# Mutating a minibinder against a halobacterial output domain

An arginine on a target strand, set beside a nonpolar patch of proline, isoleucine and methionine, marks this arginine-rich binding site. The target is a Halobacterial output domain-containing protein from Natrialbaceae, and the binder is a 71-residue minibinder that meets it through helices 1 and 3.

Target sequence: MSYPVREARQRIQTAHRPTIAAINDCAIQVAAPWDTARTTNPDAVVGPFRDALEERGLLETLASLLVDVVEALDYECQGSPVPAPPYVIVTSRGPMVRATIDPGRLVIRFDAFEVLRDSDPERSPTYHRCDGVTVDVSLE

Starting binder: MSEKEKVIEEIKELKEWLSKSKWSKKLLKIIEKYLNSKNKTLESSKKIVEKIYEELLDEEEIEKEKKKKKN

All structures and outcomes are computed, and none is confirmed by experiment. Each mutant is made from and compared with the baseline, the best design so far.

## 1. E9Q and V49I

Binder E9, in helix 1, has no steady target contact, while V49, in helix 3, rests on target P85 and I89. The mutant shows a large gain in predicted affinity and becomes the baseline. Q9 stays free, I49 additionally reaches target P86, and binder Y53 gains hydrogen bonds to target R98 and E140. Fuller coverage of the prolines may help, but neither mutation is isolated.

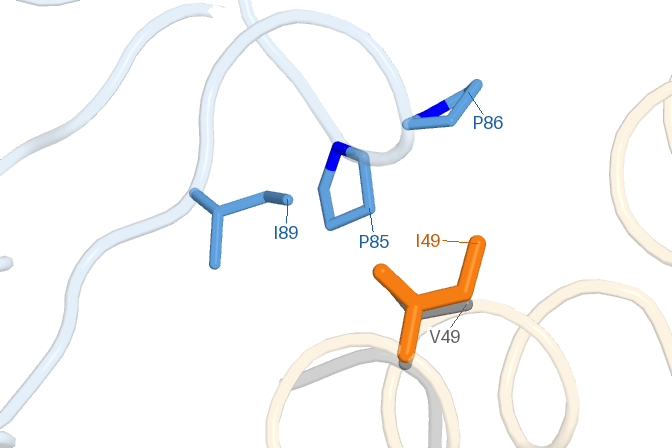
V49I beside target P85, P86 and I89, with the old side chain gray, the new one orange and target residues blue. Only one of the repeated predictions is pictured each time, with dashes for its possible hydrogen bonds; the discussion ignores those that don't recur across predictions.

## 2. D58F and E61K

In helix 3, binder D58 forms salt bridges with target R93 and R117, and E61 grazes target R93 and V115. With both mutations, the binder will likely bind far worse. No reliable pose emerges, plausibly because two acids are lost and a positive charge is added beside arginines.

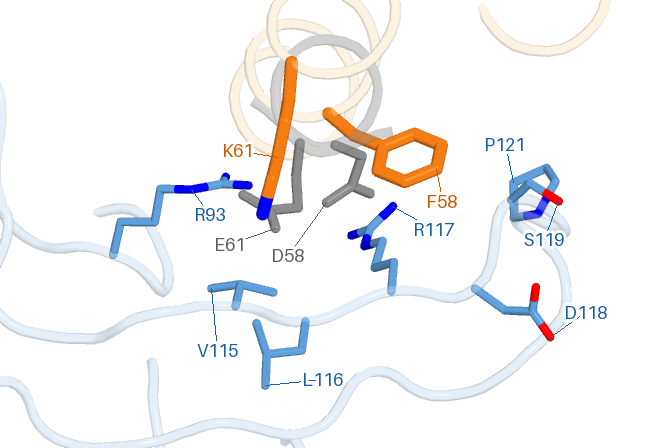
D58F and E61K near target R93, V115, L116 and R117.

## 3. Y53R

Binder Y53, in helix 3, lies against target I89 and M96 and hydrogen-bonds to R98 and E140. Once arginine replaces it, the binder is predicted to bind far more loosely. Its placement is uncertain, but a cation probably suits neither the nonpolar patch nor target R98.

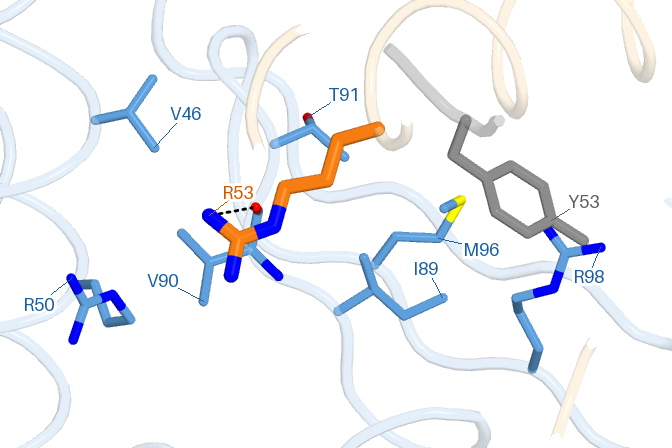
Y53R among target I89, T91, M96 and R98.

## 4. K6A

Binder K6, in helix 1, makes no lasting target contact. The modelled affinity of K6A trails the baseline's by a wide margin. A6 touches target P86, and other contacts shift: binder E13 loses its salt bridge to target R105, and binder E50 leaves target P85 and I89. The helices may be seated differently.

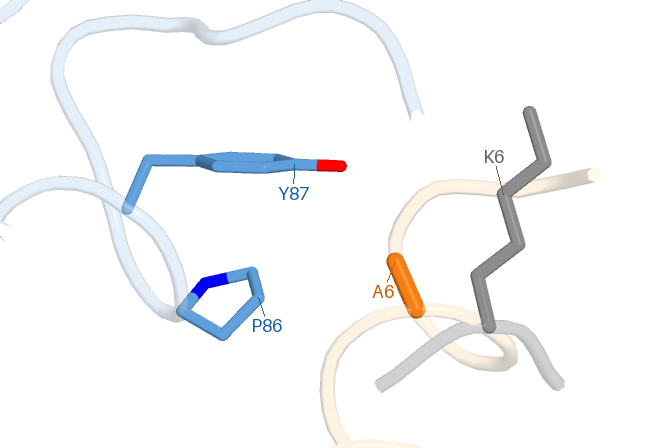
K6A beside target P86 and Y87.

## 5. L14E and I49T

Binder L14, in helix 1, skims target R98, R105 and E140, while binder I49 covers target P85, P86 and I89. The mutant is expected to fall far short of the baseline. E14 pairs with target R105, but T49 misses P86, and binder Y53 loses its hydrogen bond to target E140. Making two nonpolar positions polar may cost more than new salt bridges return.

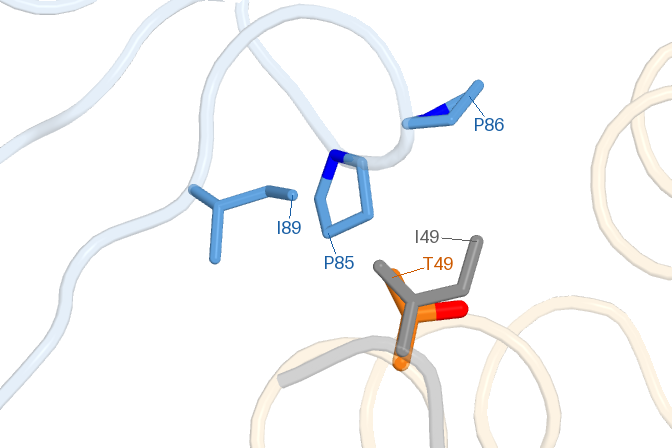
I49T against target P85, P86 and I89.

## 6. K46V

Binder K46, in helix 3, leans on target P85. K46V brings a large loss in predicted affinity. Valine keeps that contact, but binder I49 and E50 lose their packing against target I89 and P85, respectively. A short, branched side chain with modest helix propensity may unsettle its neighbours.

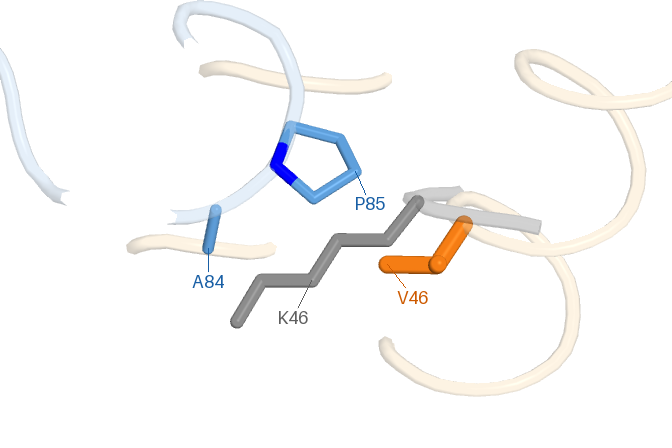
K46V beside target A84 and P85.

## 7. L57P

Binder L57, in helix 3, touches target T91, R93 and R109, and its backbone hydrogen-bonds to R93. With proline here, the binder will likely bind much worse. The complex cannot be modelled with confidence. Proline lacks an amide hydrogen and probably distorts the helix.

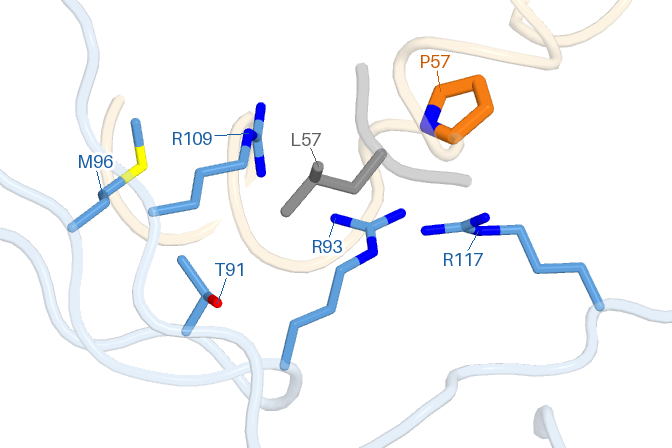
L57P near target T91, R93 and R109.

## 8. W17N and E50I

Binder W17, in helix 1, rests on target E140, while binder E50 pairs with target R50 and lies along P85 and I89. With both replaced, modelled binding is far looser. N17 has no steady partner, and I50 only brushes the target. The lost ring, the lost salt bridge or both could be responsible.

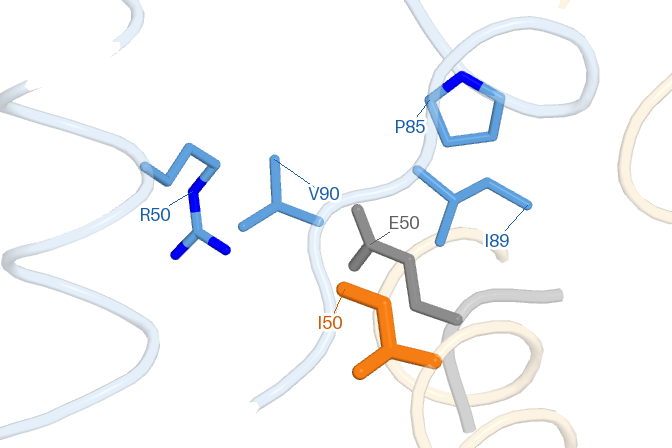
E50I near target R50, P85, I89 and V90.

## 9. K46Q

In the baseline, binder K46 contacts only target P85. The predicted affinity of K46Q exceeds the baseline's, and the mutation is carried forward. Glutamine keeps the packing and adds a hydrogen bond to the P85 backbone. No other contact changes, so the likely cause is this bond, which a valine side chain cannot make.

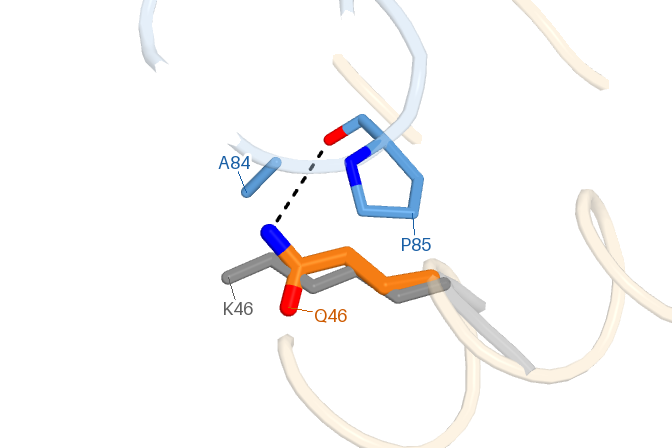
K46Q beside target A84 and P85.

## 10. E10F, E13T and E60Y

All three binder glutamates form salt bridges: E10 with target R98 and R105, E13 with R105, and E60 with R109. E10 also touches target P86. The mutant is expected to fall short of the baseline. F10 lies against target P86 and R98, but T13 and Y60 find no steady partners, and binder Y53 parts from target E140. Poorer charge pairing is a plausible shared cause.

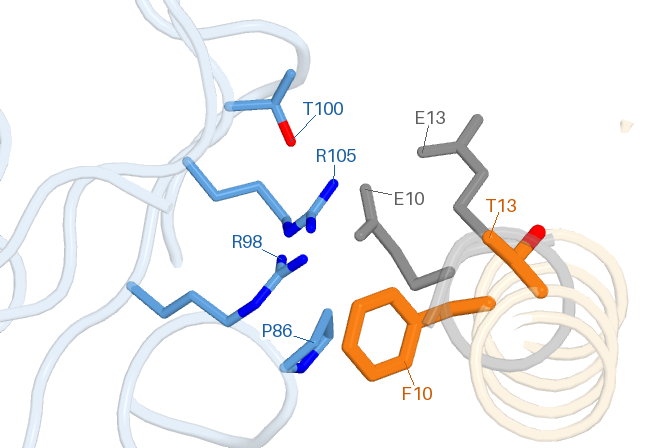
E10F and E13T near target P86, R98, T100 and R105.

## 11. Q46I, I49R and L57T

Binder Q46 bonds to the target P85 backbone, I49 covers target P85, P86 and I89, and L57 meets target T91, R93 and R109. The mutant shows a large loss in predicted affinity. It has no dependable pose. Removing a hydrogen-bond donor, placing charge on a nonpolar patch and shortening the leucine could each contribute.

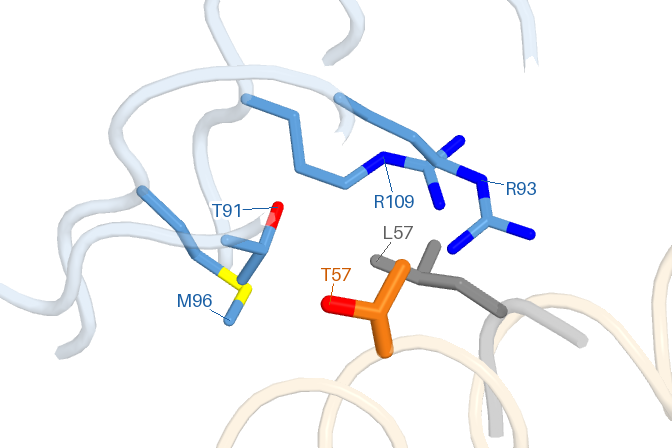
L57T near target T91, R93, M96 and R109.

## 12. K6A and W17Y

Binder K6 has no steady partner, and W17 lies against target E140. Given both mutations, the binder will likely bind far worse. Y17 retains its contact and A6 makes none, while binder Y53 trades its hydrogen bond with target E140 for one with R105. Binder E13 loses its salt bridge, as with K6A alone, so the loss cannot be assigned to tyrosine.

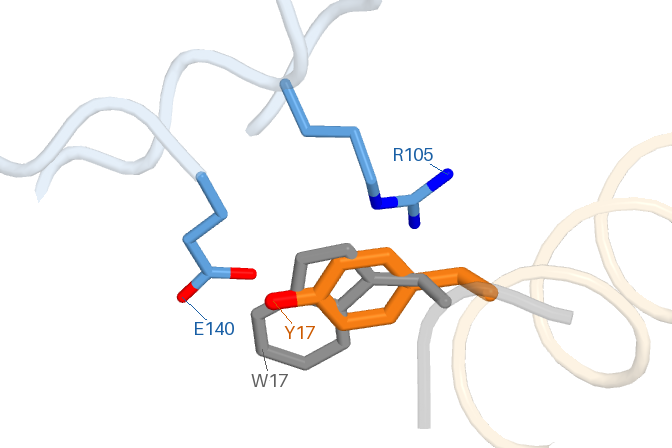
W17Y beside target R105 and E140.

## 13. K20R

Binder K20, in helix 1, has no regular contact with the target. With arginine in its place, the binder is predicted to bind about as before, and the baseline stands. R20 is equally unengaged, as suits a conservative exchange outside the interface.

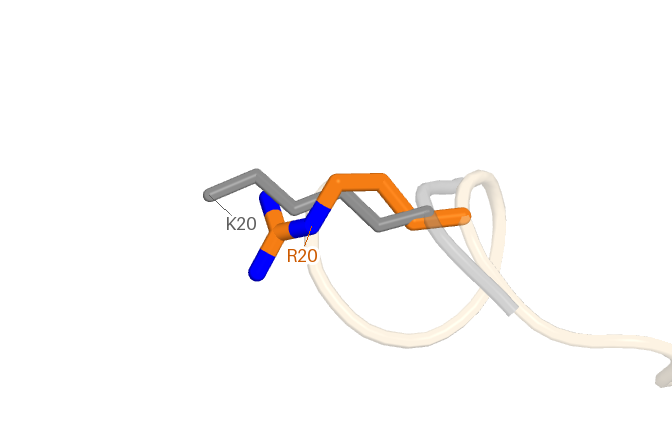
K20R, with no target residue close enough to be drawn.

## 14. E13W, Q46R and I49V

Binder E13 pairs with target R105, Q46 bonds to the target P85 backbone, and I49 covers target P85, P86 and I89. The mutant's computed affinity exceeds the baseline's, and all three mutations are carried forward. W13 lies against target R105 and E140, R46 keeps the backbone bond and adds target A84, and V49 retains all three partners. Binder V7 also reaches target P86. Broader packing may explain the gain, though no single mutation can be credited.

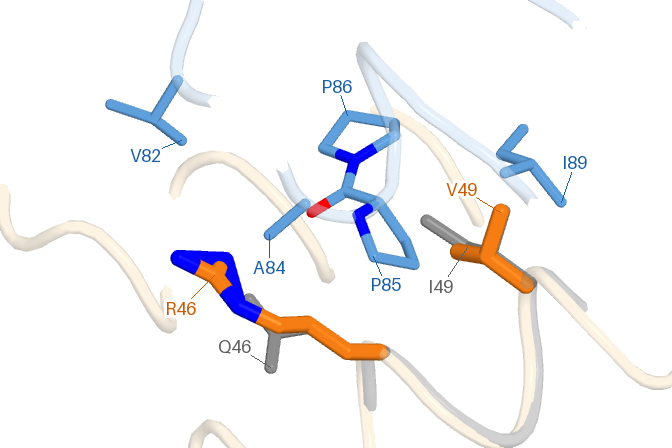
I49V and Q46R near target V82, A84, P85, P86 and I89.

## 15. E50R and E54L

Binder E50 pairs with target R50 and touches P85 and I89. One turn along, binder E54 pairs with target R93 and hydrogen-bonds to the side chain and backbone of S92. The mutant is expected to bind far less well than the baseline. Its pose is unreliable, but repulsion from target R50 and the loss of polar bonds are reasonable explanations.

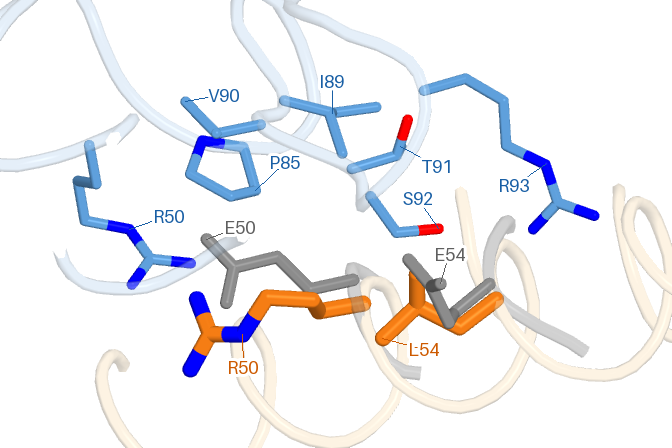
E54L and E50R, laid onto the earlier design's pose, near target R50, S92 and R93.

## 16. S2T, W13D and R46Q

Binder S2 sits in a loop without steady target contact, W13 covers target R105 and E140, and R46 meets target A84 and P85. Predicted affinity drops sharply. T2 stays free, D13 hardly reaches target R105, and Q46 keeps target P85 but loses A84. Binder Y53 also separates from target E140. Glutamine serves well in mutant 9, so suspicion falls on W13D, although it is not tested alone.

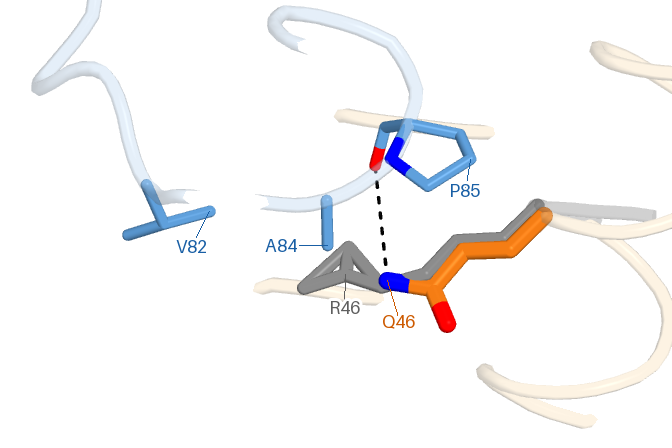
R46Q beside target V82, A84 and P85.

## The final design and the target's preferences

Mutant 14 is the best design overall, with predicted binding far better than that of the starting binder. It carries E9Q, E13W and K46R, with position 49 back at valine.

Final binder: MSEKEKVIQEIKWLKEWLSKSKWSKKLLKIIEKYLNSKNKTLESSRKIVEKIYEELLDEEEIEKEKKKKKN

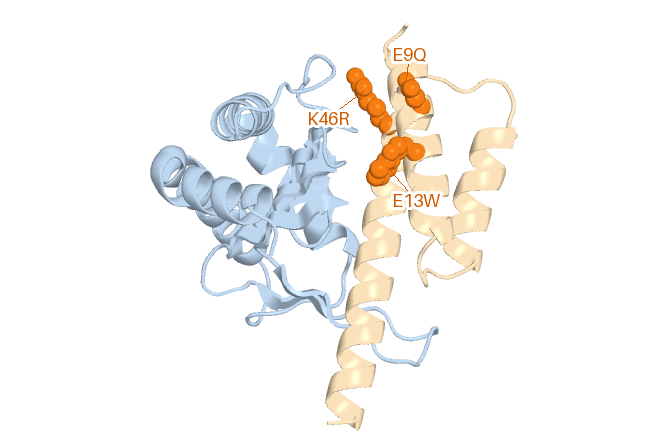
The final complex, with the target pale blue, the binder pale orange and side chains that differ from the start as orange spheres.

The predictions favor a nonpolar centre on helix 3, surrounded by acids that meet the target's arginines. In that centre, binder position 49 suits valine or isoleucine against target P85, P86 and I89. Tyrosine at 53 both covers target I89 and M96 and hydrogen-bonds to R98 and E140, while leucine at 57 meets target T91 and R93. Position 46 does best with a long side chain that bonds to the target P85 backbone, as glutamine and arginine do.

Around the centre, binder E10, E50, E54, D58 and E60 supply the salt bridges, although the support for each comes from combined mutations. On helix 1, the best design places tryptophans at 13 and 17 against target E140, with W13 also covering R105, and it keeps binder K6 despite its lack of steady contact. The predictions disfavor alanine at 6, valine at 46, arginine at 53 and proline at 57, along with combinations that make position 49 polar or strip several acids from the interface.